# Self-study: a nanobody against polypeptide deformylase

The target is polypeptide deformylase, from the Terrabacteria group. Every structure and every binding outcome described here is a computed prediction; nothing was measured in a laboratory.

Target sequence, numbered from its first residue: MQRTIVTDTSFLSRPSDPADPADPLDAAIAQDLKETLAAHREECVGMAANMIGEPKRVIAFVDEGLGSAITVMFNPQITAADGEYDACEGCLSLHGERHTPRFRRIEVDYTTRKGRARHATFTDWTAQIIQHEIDHCNGVLI

Starting nanobody, numbered straight along the chain: QVQLQESGGGLVQAGGSLRLSCAASGSNGANNRMGWYRQAPGKQREFVAISQGGQQIQAGSVKGRFTISRDNAKNTVYLQMNSLEPEDTAVYYCNVFIAGENYWGQGTQVTVSA

Predicted starting complex, target first:
Amino acid sequence: MQRTIVTDTSFLSRPSDPADPADPLDAAIAQDLKETLAAHREECVGMAANMIGEPKRVIAFVDEGLGSAITVMFNPQITAADGEYDACEGCLSLHGERHTPRFRRIEVDYTTRKGRARHATFTDWTAQIIQHEIDHCNGVLI
Amino acid sequence: QVQLQESGGGLVQAGGSLRLSCAASGSNGANNRMGWYRQAPGKQREFVAISQGGQQIQAGSVKGRFTISRDNAKNTVYLQMNSLEPEDTAVYYCNVFIAGENYWGQGTQVTVSA
């Protein structure tokens, strides 16, 4: 189900809780997040679950390396990073753009919707999107 | 205004350990980015580690040897440096990134002898 985009900065500033893809409620959150991102595809390349009112560590993003499929990650954690640069980013939940340091290369641990543990390397634009959505999971307003 | 005070640097033999600390004063949130950078003579300042929103990230070159940690009650970030090598010799700088602005400490010297 497509959800309303949250703009309450007090809510968005709260760190999100771990999520479990085997929990039917968390699986439903992940599905709604995917559908909400798909509905905003023309202006948005990634979302965290708190943007749809669910303070859970689930992110979704458009993975252009996979033919623009939407990838979902549970409990994503960056474990290594290299190649720092200054980025300028916006968000559907916030007005304007903000500058923030980003890394060109990241290593990420996460769980898939099927419950499989993964460790993967992401670079460039995809890495920037993932970093942005993890910031939301951590209550960072970006 | 954020002010940063580093401590814990010094001289150590290769294979040894040091723990750096950085206390921040002024307004600072638990979700702000705090971290460590280093600069060796004749080199550009390079990323070492950051802590942000409960996430701890190390540069690939120090992963497995250095660990960043944070005490939000004291507004203090730590860098535990193990298995030190002569190539780790540098001035280590504490950094805080808040609201689009970087704040830097004055640096603490770490020297690793063979």

## CDR1 and the tip of CDR2

Q: The first candidate carries one mutation in CDR1 of the binder, N28I, which swaps a polar side chain for a greasy one. How does it compare with the parent sequence, here the starting nanobody?

A: Its predicted affinity is about the same, so the parent sequence stays as it was. N28 has no steady contact with the target in the model, and neither does I28. Small shifts appear elsewhere: the binder's N31 now rests against the target's V140, while the binder's K63 loses its contact with the target's A80. The likely reason for the flat result is that position 28 lies outside the working interface.

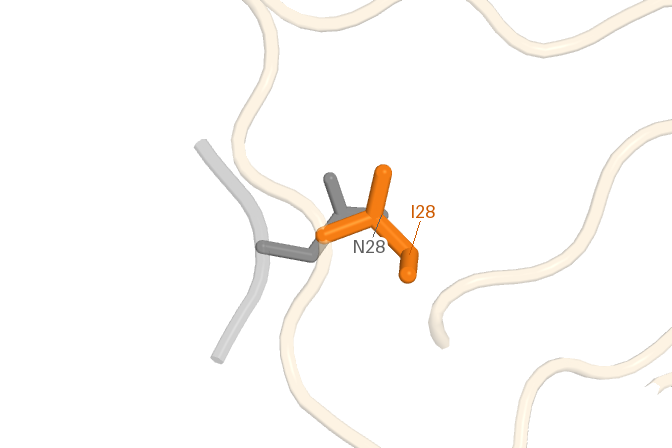
Close-up of N28I, with the old side chain gray and the new one orange; target residues are blue in these close-ups, but none is near enough to be drawn here. Dashes in these pictures mark polar contacts in a single prediction; a bond that most other predictions lack is treated as absent in the text.

Q: The next candidate has two mutations, R33E in CDR1 and I57V in CDR2. One reverses a charge, the other trims a greasy side chain. What is the predicted effect?

A: This candidate is expected to be a far weaker binder, and the parent sequence is kept. In the parent, R33 forms a salt bridge with the target's E84 and lies against the target's P101 and F103, while I57 covers the target's I78, A80 and A81. The model finds no reliable placement for the double mutant. E33 would bring a negative charge to a site where the target already has one, which probably hurts, but the two mutations are not separated here.

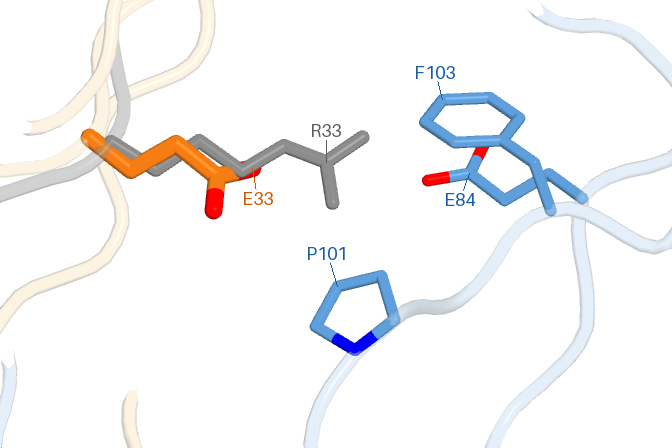
Close-up of R33E, laid onto the pose of the earlier design, with the target's E84, P101 and F103.

Q: G53L replaces the smallest residue in CDR2 with a bulky, greasy one. Does the candidate gain or lose?

A: It loses heavily: G53L ranks far lower than the parent sequence, which is carried forward unchanged. G53 makes only a glancing contact with the target's N138, and with L53 the model no longer settles on a trustworthy pose. Leucine's size and its greasy surface beside a polar asparagine may both count against it.

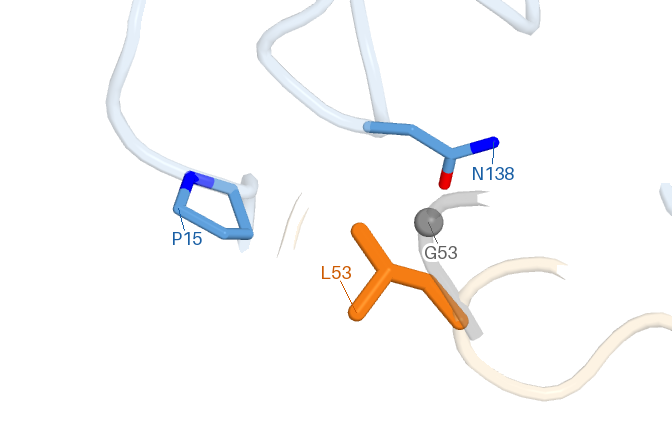
Close-up of G53L, with the target's P15 and N138.

Q: Now position 53 receives a small polar residue instead, and a neighbor changes too: G53S and Q55I, both in CDR2. What happens?

A: The pair is predicted to bind much more weakly, so the parent sequence stands. Q55 uses its side chain to hydrogen-bond to the backbone of the target's I78 and also rests on that residue; G53 only grazes the target's N138. The double mutant has no dependable pose. Isoleucine cannot make a side-chain hydrogen bond, which is a plausible cause, although G53S may share the blame.

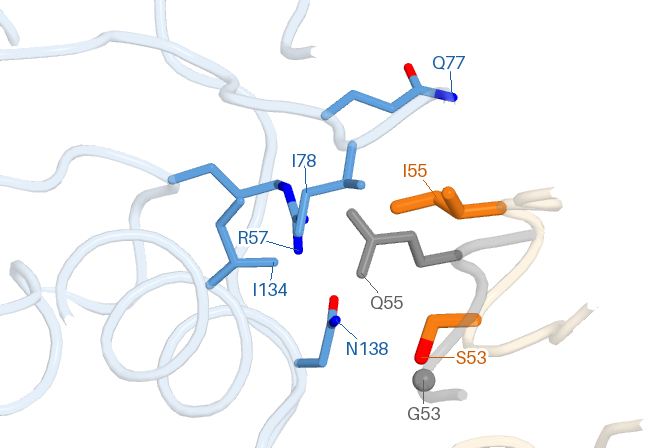
Close-up of Q55I and G53S, with the target's R57, Q77, I78, I134 and N138.

Q: G53S returns in another pairing, this time with N31G in CDR1. Is the candidate any different from its parent?

A: Yes, it is expected to be a weaker binder, though the drop is less severe than the last one, and the parent sequence is retained. The N31 side chain hydrogen-bonds to the backbone of the target's S13, N138 and G139. G31 has no side chain to do this and makes no steady contact. S53, meanwhile, now sits firmly against the target's N138. The lost hydrogen bonds probably outweigh that gain, but neither mutation was tested alone here.

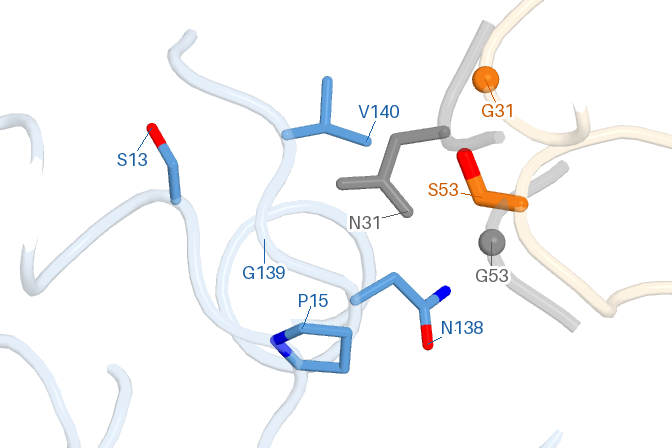
Close-up of N31G and G53S, with the target's S13, P15, N138, G139 and V140.

## CDR3 and the residues around it

Q: In CDR3, G100S adds a small polar side chain. Where does this candidate rank?

A: It ranks level with the parent sequence, which therefore does not change. G100 only brushes the target's H99, and S100 does the same. The binder's framework residue F47 picks up a contact with the target's A81, with no visible benefit. A small change at a lightly used position would be expected to matter little.

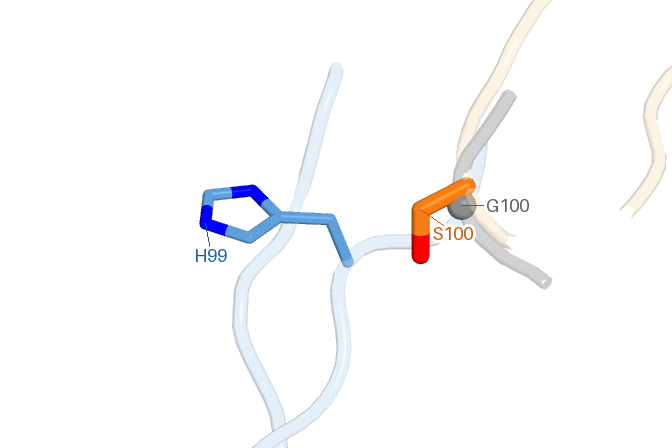
Close-up of G100S, with the target's H99.

Q: Two mutations come together next: A59I at the end of CDR2 and F97Y in CDR3. What does the prediction say?

A: Predicted affinity is far lower, and the parent sequence remains in place. A59 lightly touches the target's A81 and D82, while F97 lies on the target's T100 and P101. With both changed, no convincing pose emerges. Isoleucine is much bulkier than alanine and may not fit, but this candidate alone cannot say which mutation does the damage.

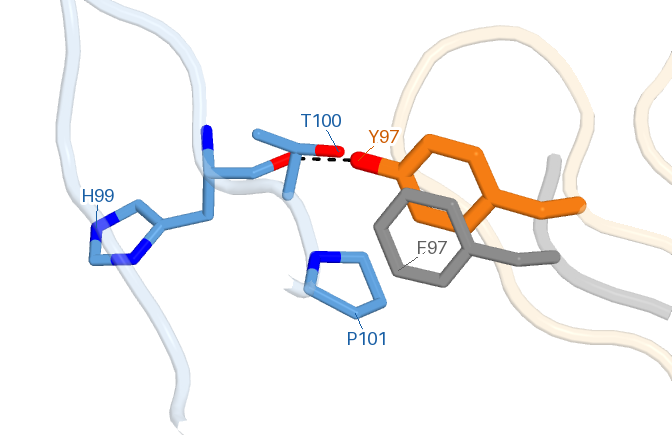
Close-up of F97Y, from the candidate that also carries A59I, with the target's H99, T100 and P101.

Q: R33K, in CDR1, keeps the positive charge but changes the side chain that bears it. Is charge enough?

A: Apparently not, since R33K is predicted to bind far more weakly and the parent sequence is kept. R33 pairs with the target's E84 and also covers the target's P101 and F103. For K33 the model offers no pose worth trusting. Arginine's charged group is broader and flatter than lysine's, which may be what lets it serve both roles.

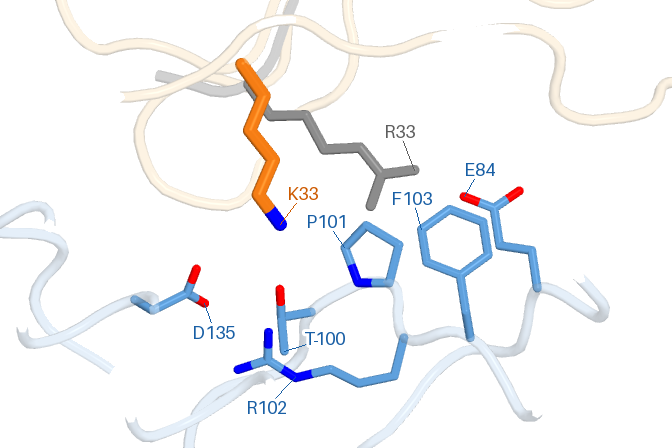
Close-up of R33K, with the target's E84, T100, P101, R102, F103 and D135.

Q: F97Y is now tried by itself, adding a hydroxyl group to the CDR3 phenylalanine. What does it do alone?

A: It leaves predicted affinity essentially unchanged, so the parent sequence is still the starting nanobody. F97 rests on the target's T100 and P101. Y97 keeps P101, gives up T100 and gains a side-chain hydrogen bond to the backbone of the target's H99, so gain and loss may roughly cancel. The result also casts suspicion on A59I, or on its combination with F97Y, for the collapse of the earlier pair.

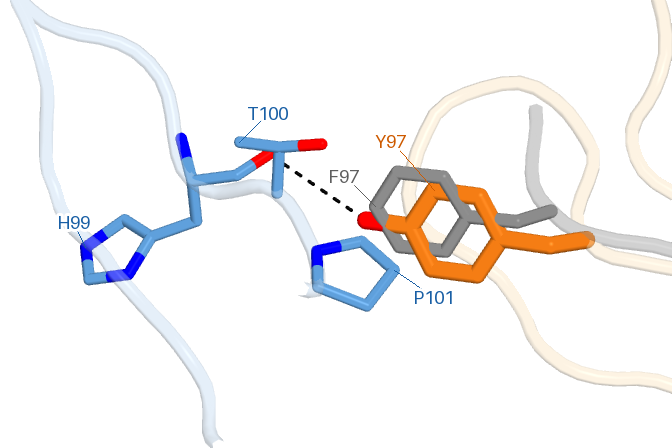
Close-up of F97Y as a single mutation, with the target's H99, T100 and P101.

## The middle of CDR2

Q: Q52Y exchanges a flexible polar side chain for a large aromatic one that still carries a polar group. How does the candidate fare?

A: Q52Y is expected to be a stronger binder, and it becomes the new parent sequence. Q52 lies against the target's V140. Y52 instead hydrogen-bonds to the target's D135 and rests on it. In exchange, the binder's Q55 loses its hydrogen bond to the backbone of the target's I78. Tyrosine probably suits this spot because it offers both a broad ring and a hydroxyl group that can bond to an acid.

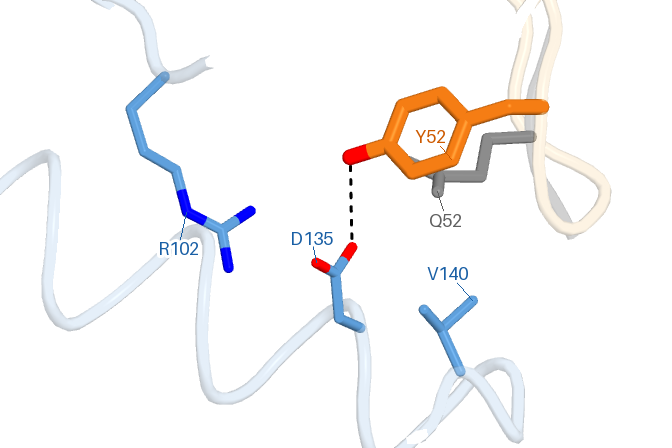
Close-up of Q52Y, with the target's R102, D135 and V140.

Q: From this new parent, two more CDR2 positions change at once: Q55Y and Q58S. Does another tyrosine nearby help?

A: No, the candidate ranks far lower, and the Q52Y parent is kept. Q55 now has only light contacts with the target's I78, I134, D135 and N138, while Q58 pairs backbone to backbone with the target's A81. The double mutant has no well-defined pose. Tyrosine may simply be too large at position 55, but Q58S changes alongside it, so the cause stays open.

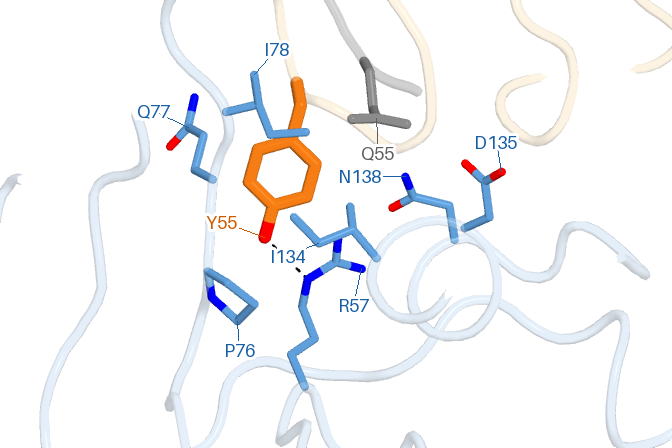
Close-up of Q55Y, with the target's R57, P76, Q77, I78, I134, D135 and N138.

## The CDR3 aromatic and the CDR2 edge

Q: Position 97 in CDR3 comes up again, this time with the largest aromatic residue: F97W. What is the outcome?

A: F97W is predicted to bind more tightly, and the parent sequence now carries both Q52Y and F97W. In the previous parent, F97 touches the target's P101. W97 spreads over the target's H99, T100 and P101. The larger aromatic surface is the likely source of the gain.

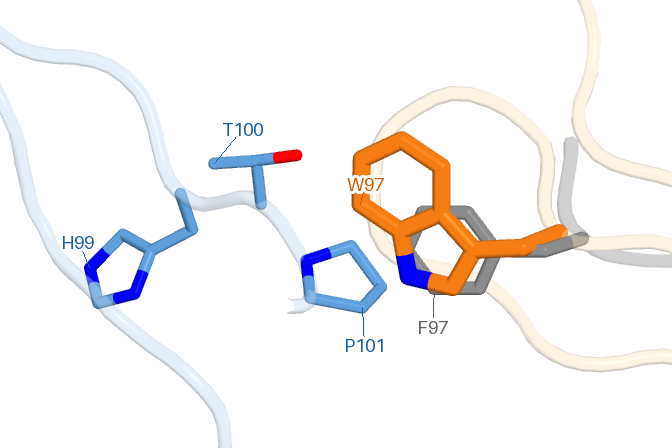
Close-up of F97W, with the target's H99, T100 and P101.

Q: Q58Y puts a bulky aromatic at the CDR2 position that pairs with a target strand. What does the model predict?

A: It predicts a much weaker binder, and the parent sequence is unchanged. Y58 still makes the backbone-to-backbone hydrogen bond with the target's A81, just as Q58 does. The one recorded loss is elsewhere, where the binder's R33 no longer hydrogen-bonds to the target's T100. That seems too little to account for so large a drop, so the contacts leave this result mostly unexplained.

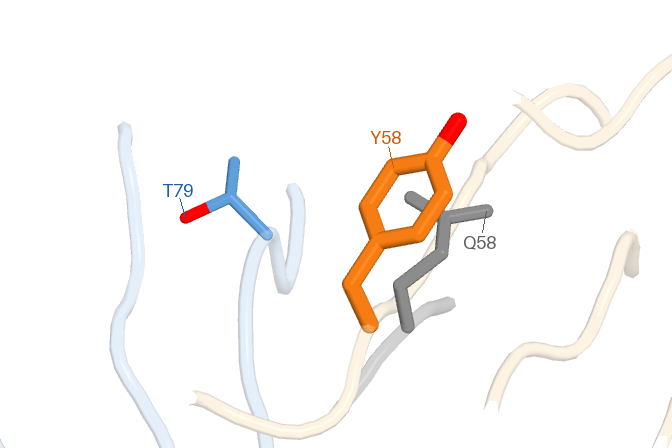
Close-up of Q58Y, with the target's T79.

## CDR1 and CDR2 revisited

Q: N31H, in CDR1, brings in a larger side chain with a ring. Is it an improvement on the parent?

A: It is not: predicted affinity is far lower, and the parent sequence stays. In this parent, N31 has no steady contact, whereas H31 grazes the target's S13, N138, G139 and V140. Other binder residues even gain: Y52 reaches the target's V140, Q55 hydrogen-bonds to the backbone of the target's I78, and K63 touches the target's A80. Only W97's contact with the target's H99 disappears. The contacts do not explain the fall, a reminder that more touching need not mean better predicted binding.

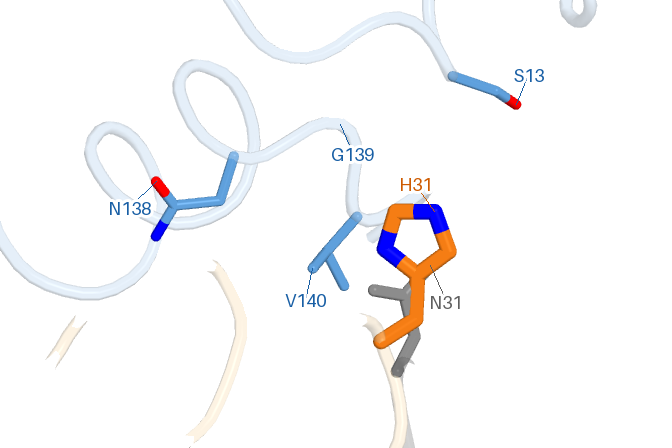
Close-up of N31H, with the target's S13, N138, G139 and V140.

Q: Y52T keeps a hydroxyl group at position 52 but removes the aromatic ring. Is the hydroxyl sufficient?

A: It seems not to be, because Y52T is expected to be a far weaker binder; the parent keeps its tyrosine. Y52 both hydrogen-bonds to the target's D135 and rests on it. With T52, the model loses any reliable pose. Threonine is much smaller, so it probably cannot replace the ring's surface or reach.

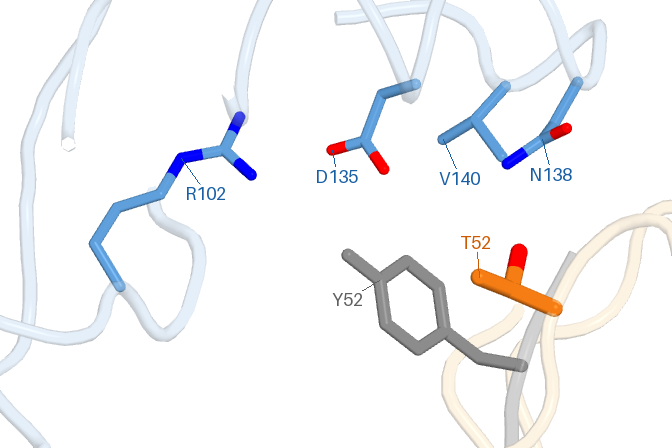
Close-up of Y52T, with the target's R102, D135, N138 and V140.

Q: Next come I50V and Y52H together, both in CDR2. Histidine has a ring too, so where does the pair rank?

A: The pair ranks far lower, and the parent sequence is carried on. V50 still rests on the target's F103, as I50 does. H52 gives up the target's D135 and touches the target's V140 instead. The binder's R33 regains its salt bridge with the target's E84, loses its hydrogen bond to the target's T100 and moves away from the like-charged R102 of the target. The loss at D135 is the most visible harm, which points toward Y52H without proving it.

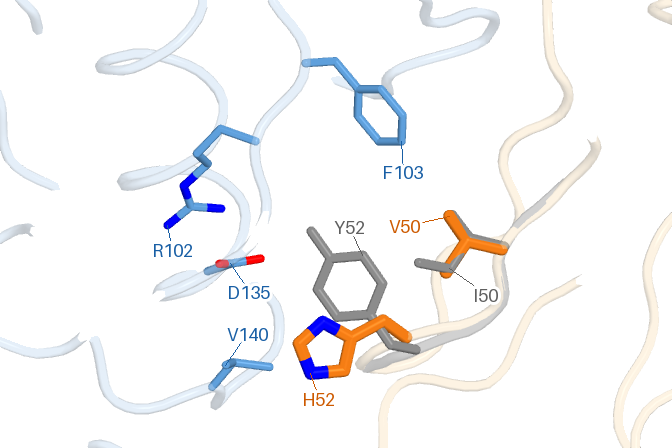
Close-up of Y52H and I50V, with the target's R102, F103, D135 and V140.

Q: R33H tests the CDR1 arginine once more, against a parent in which other contacts have changed. What follows?

A: R33H is predicted to bind far more weakly, so arginine stays in the parent sequence. Here R33 hydrogen-bonds to the target's T100 and covers the target's P101, despite sitting near the positive charge of the target's R102. H33 yields no pose to rely on. Histidine is shorter and often uncharged, and escaping the nearby like charge evidently does not compensate in the prediction.

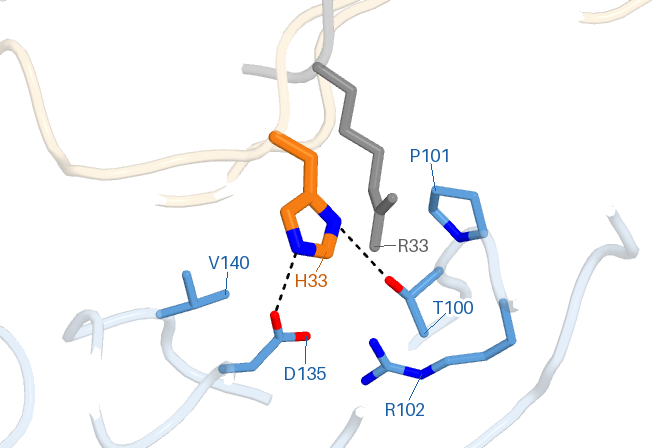
Close-up of R33H, with the target's T100, P101, R102, D135 and V140.

## CDR2 and CDR3 together

Q: This candidate joins G53A in CDR2 with N102R in CDR3. One mutation adds very little bulk, the other a long positive side chain. What is the result?

A: The candidate is predicted to bind more tightly and becomes the parent sequence. A53 makes the same light contacts with the target's N138 and V140 as G53 did. The binder's N102 had no steady contact, but the binder's R102 forms a salt bridge with the target's E84. That new pairing of opposite charges is the likelier source of the gain, though the two mutations were never tested apart.

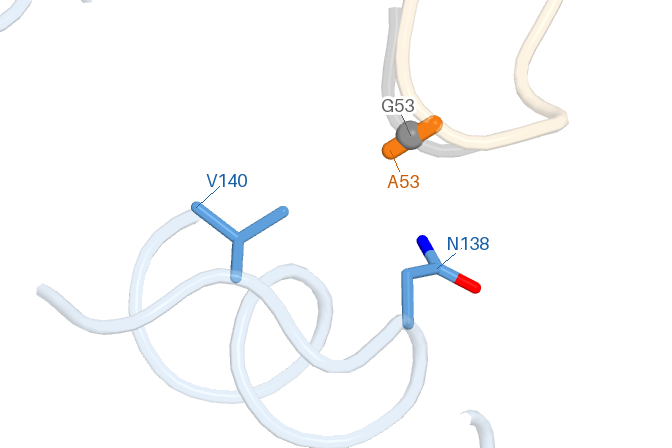
Close-up of G53A, with the target's N138 and V140.

## The finished interface

The best design overall is this last one, which carries Q52Y, G53A, F97W and N102R. Its predicted affinity is far higher than that of the starting nanobody.

Final nanobody: QVQLQESGGGLVQAGGSLRLSCAASGSNGANNRMGWYRQAPGKQREFVAISYAGQQIQAGSVKGRFTISRDNAKNTVYLQMNSLEPEDTAVYYCNVWIAGERYWGQGTQVTVSA

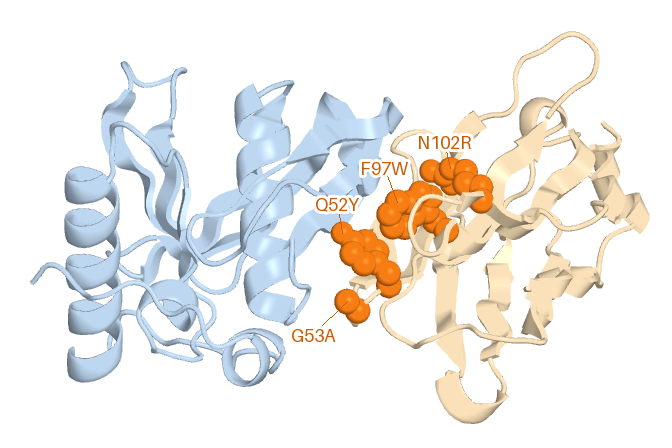
The whole final complex, with the target pale blue, the binder pale orange and the side chains that differ from the start shown as orange spheres.

## What this target wants from a binder

The predictions favor arginine at binder position 33, beside the target's P101. Lysine and histidine both fare far worse there, so positive charge alone is not enough; glutamate fails too, though only alongside I57V. The target's E84 also favors a positive partner, and in the final model the binder's R102 fills that role.

Position 52 favors tyrosine, which combines a ring with a hydrogen bond to the target's D135. Threonine is far worse, and so is histidine, although the latter was paired with I50V. Position 97 favors a broad aromatic over the target's H99, T100 and P101: tryptophan improves the prediction, while tyrosine merely matches phenylalanine.

Position 53 seems to want something small. Leucine is far worse, alanine appears in the best design, and serine appears only in losing pairs, so its own effect is unknown. Position 58 is best left as glutamine, since tyrosine is far worse even with the backbone pairing intact. Asparagine is the safest choice at 31, even though its contacts vary between models. Glutamine at 55 and alanine at 59 also look worth keeping, with less certainty, because their replacements were tested only in pairs. Positions 28 and 100 tolerate the single changes tried.

In short, the predictions favor a well-placed arginine, large aromatics at 52 and 97, and positive charge facing E84. They advise against bulk at 53 and 58, and against judging a mutation by its number of contacts alone.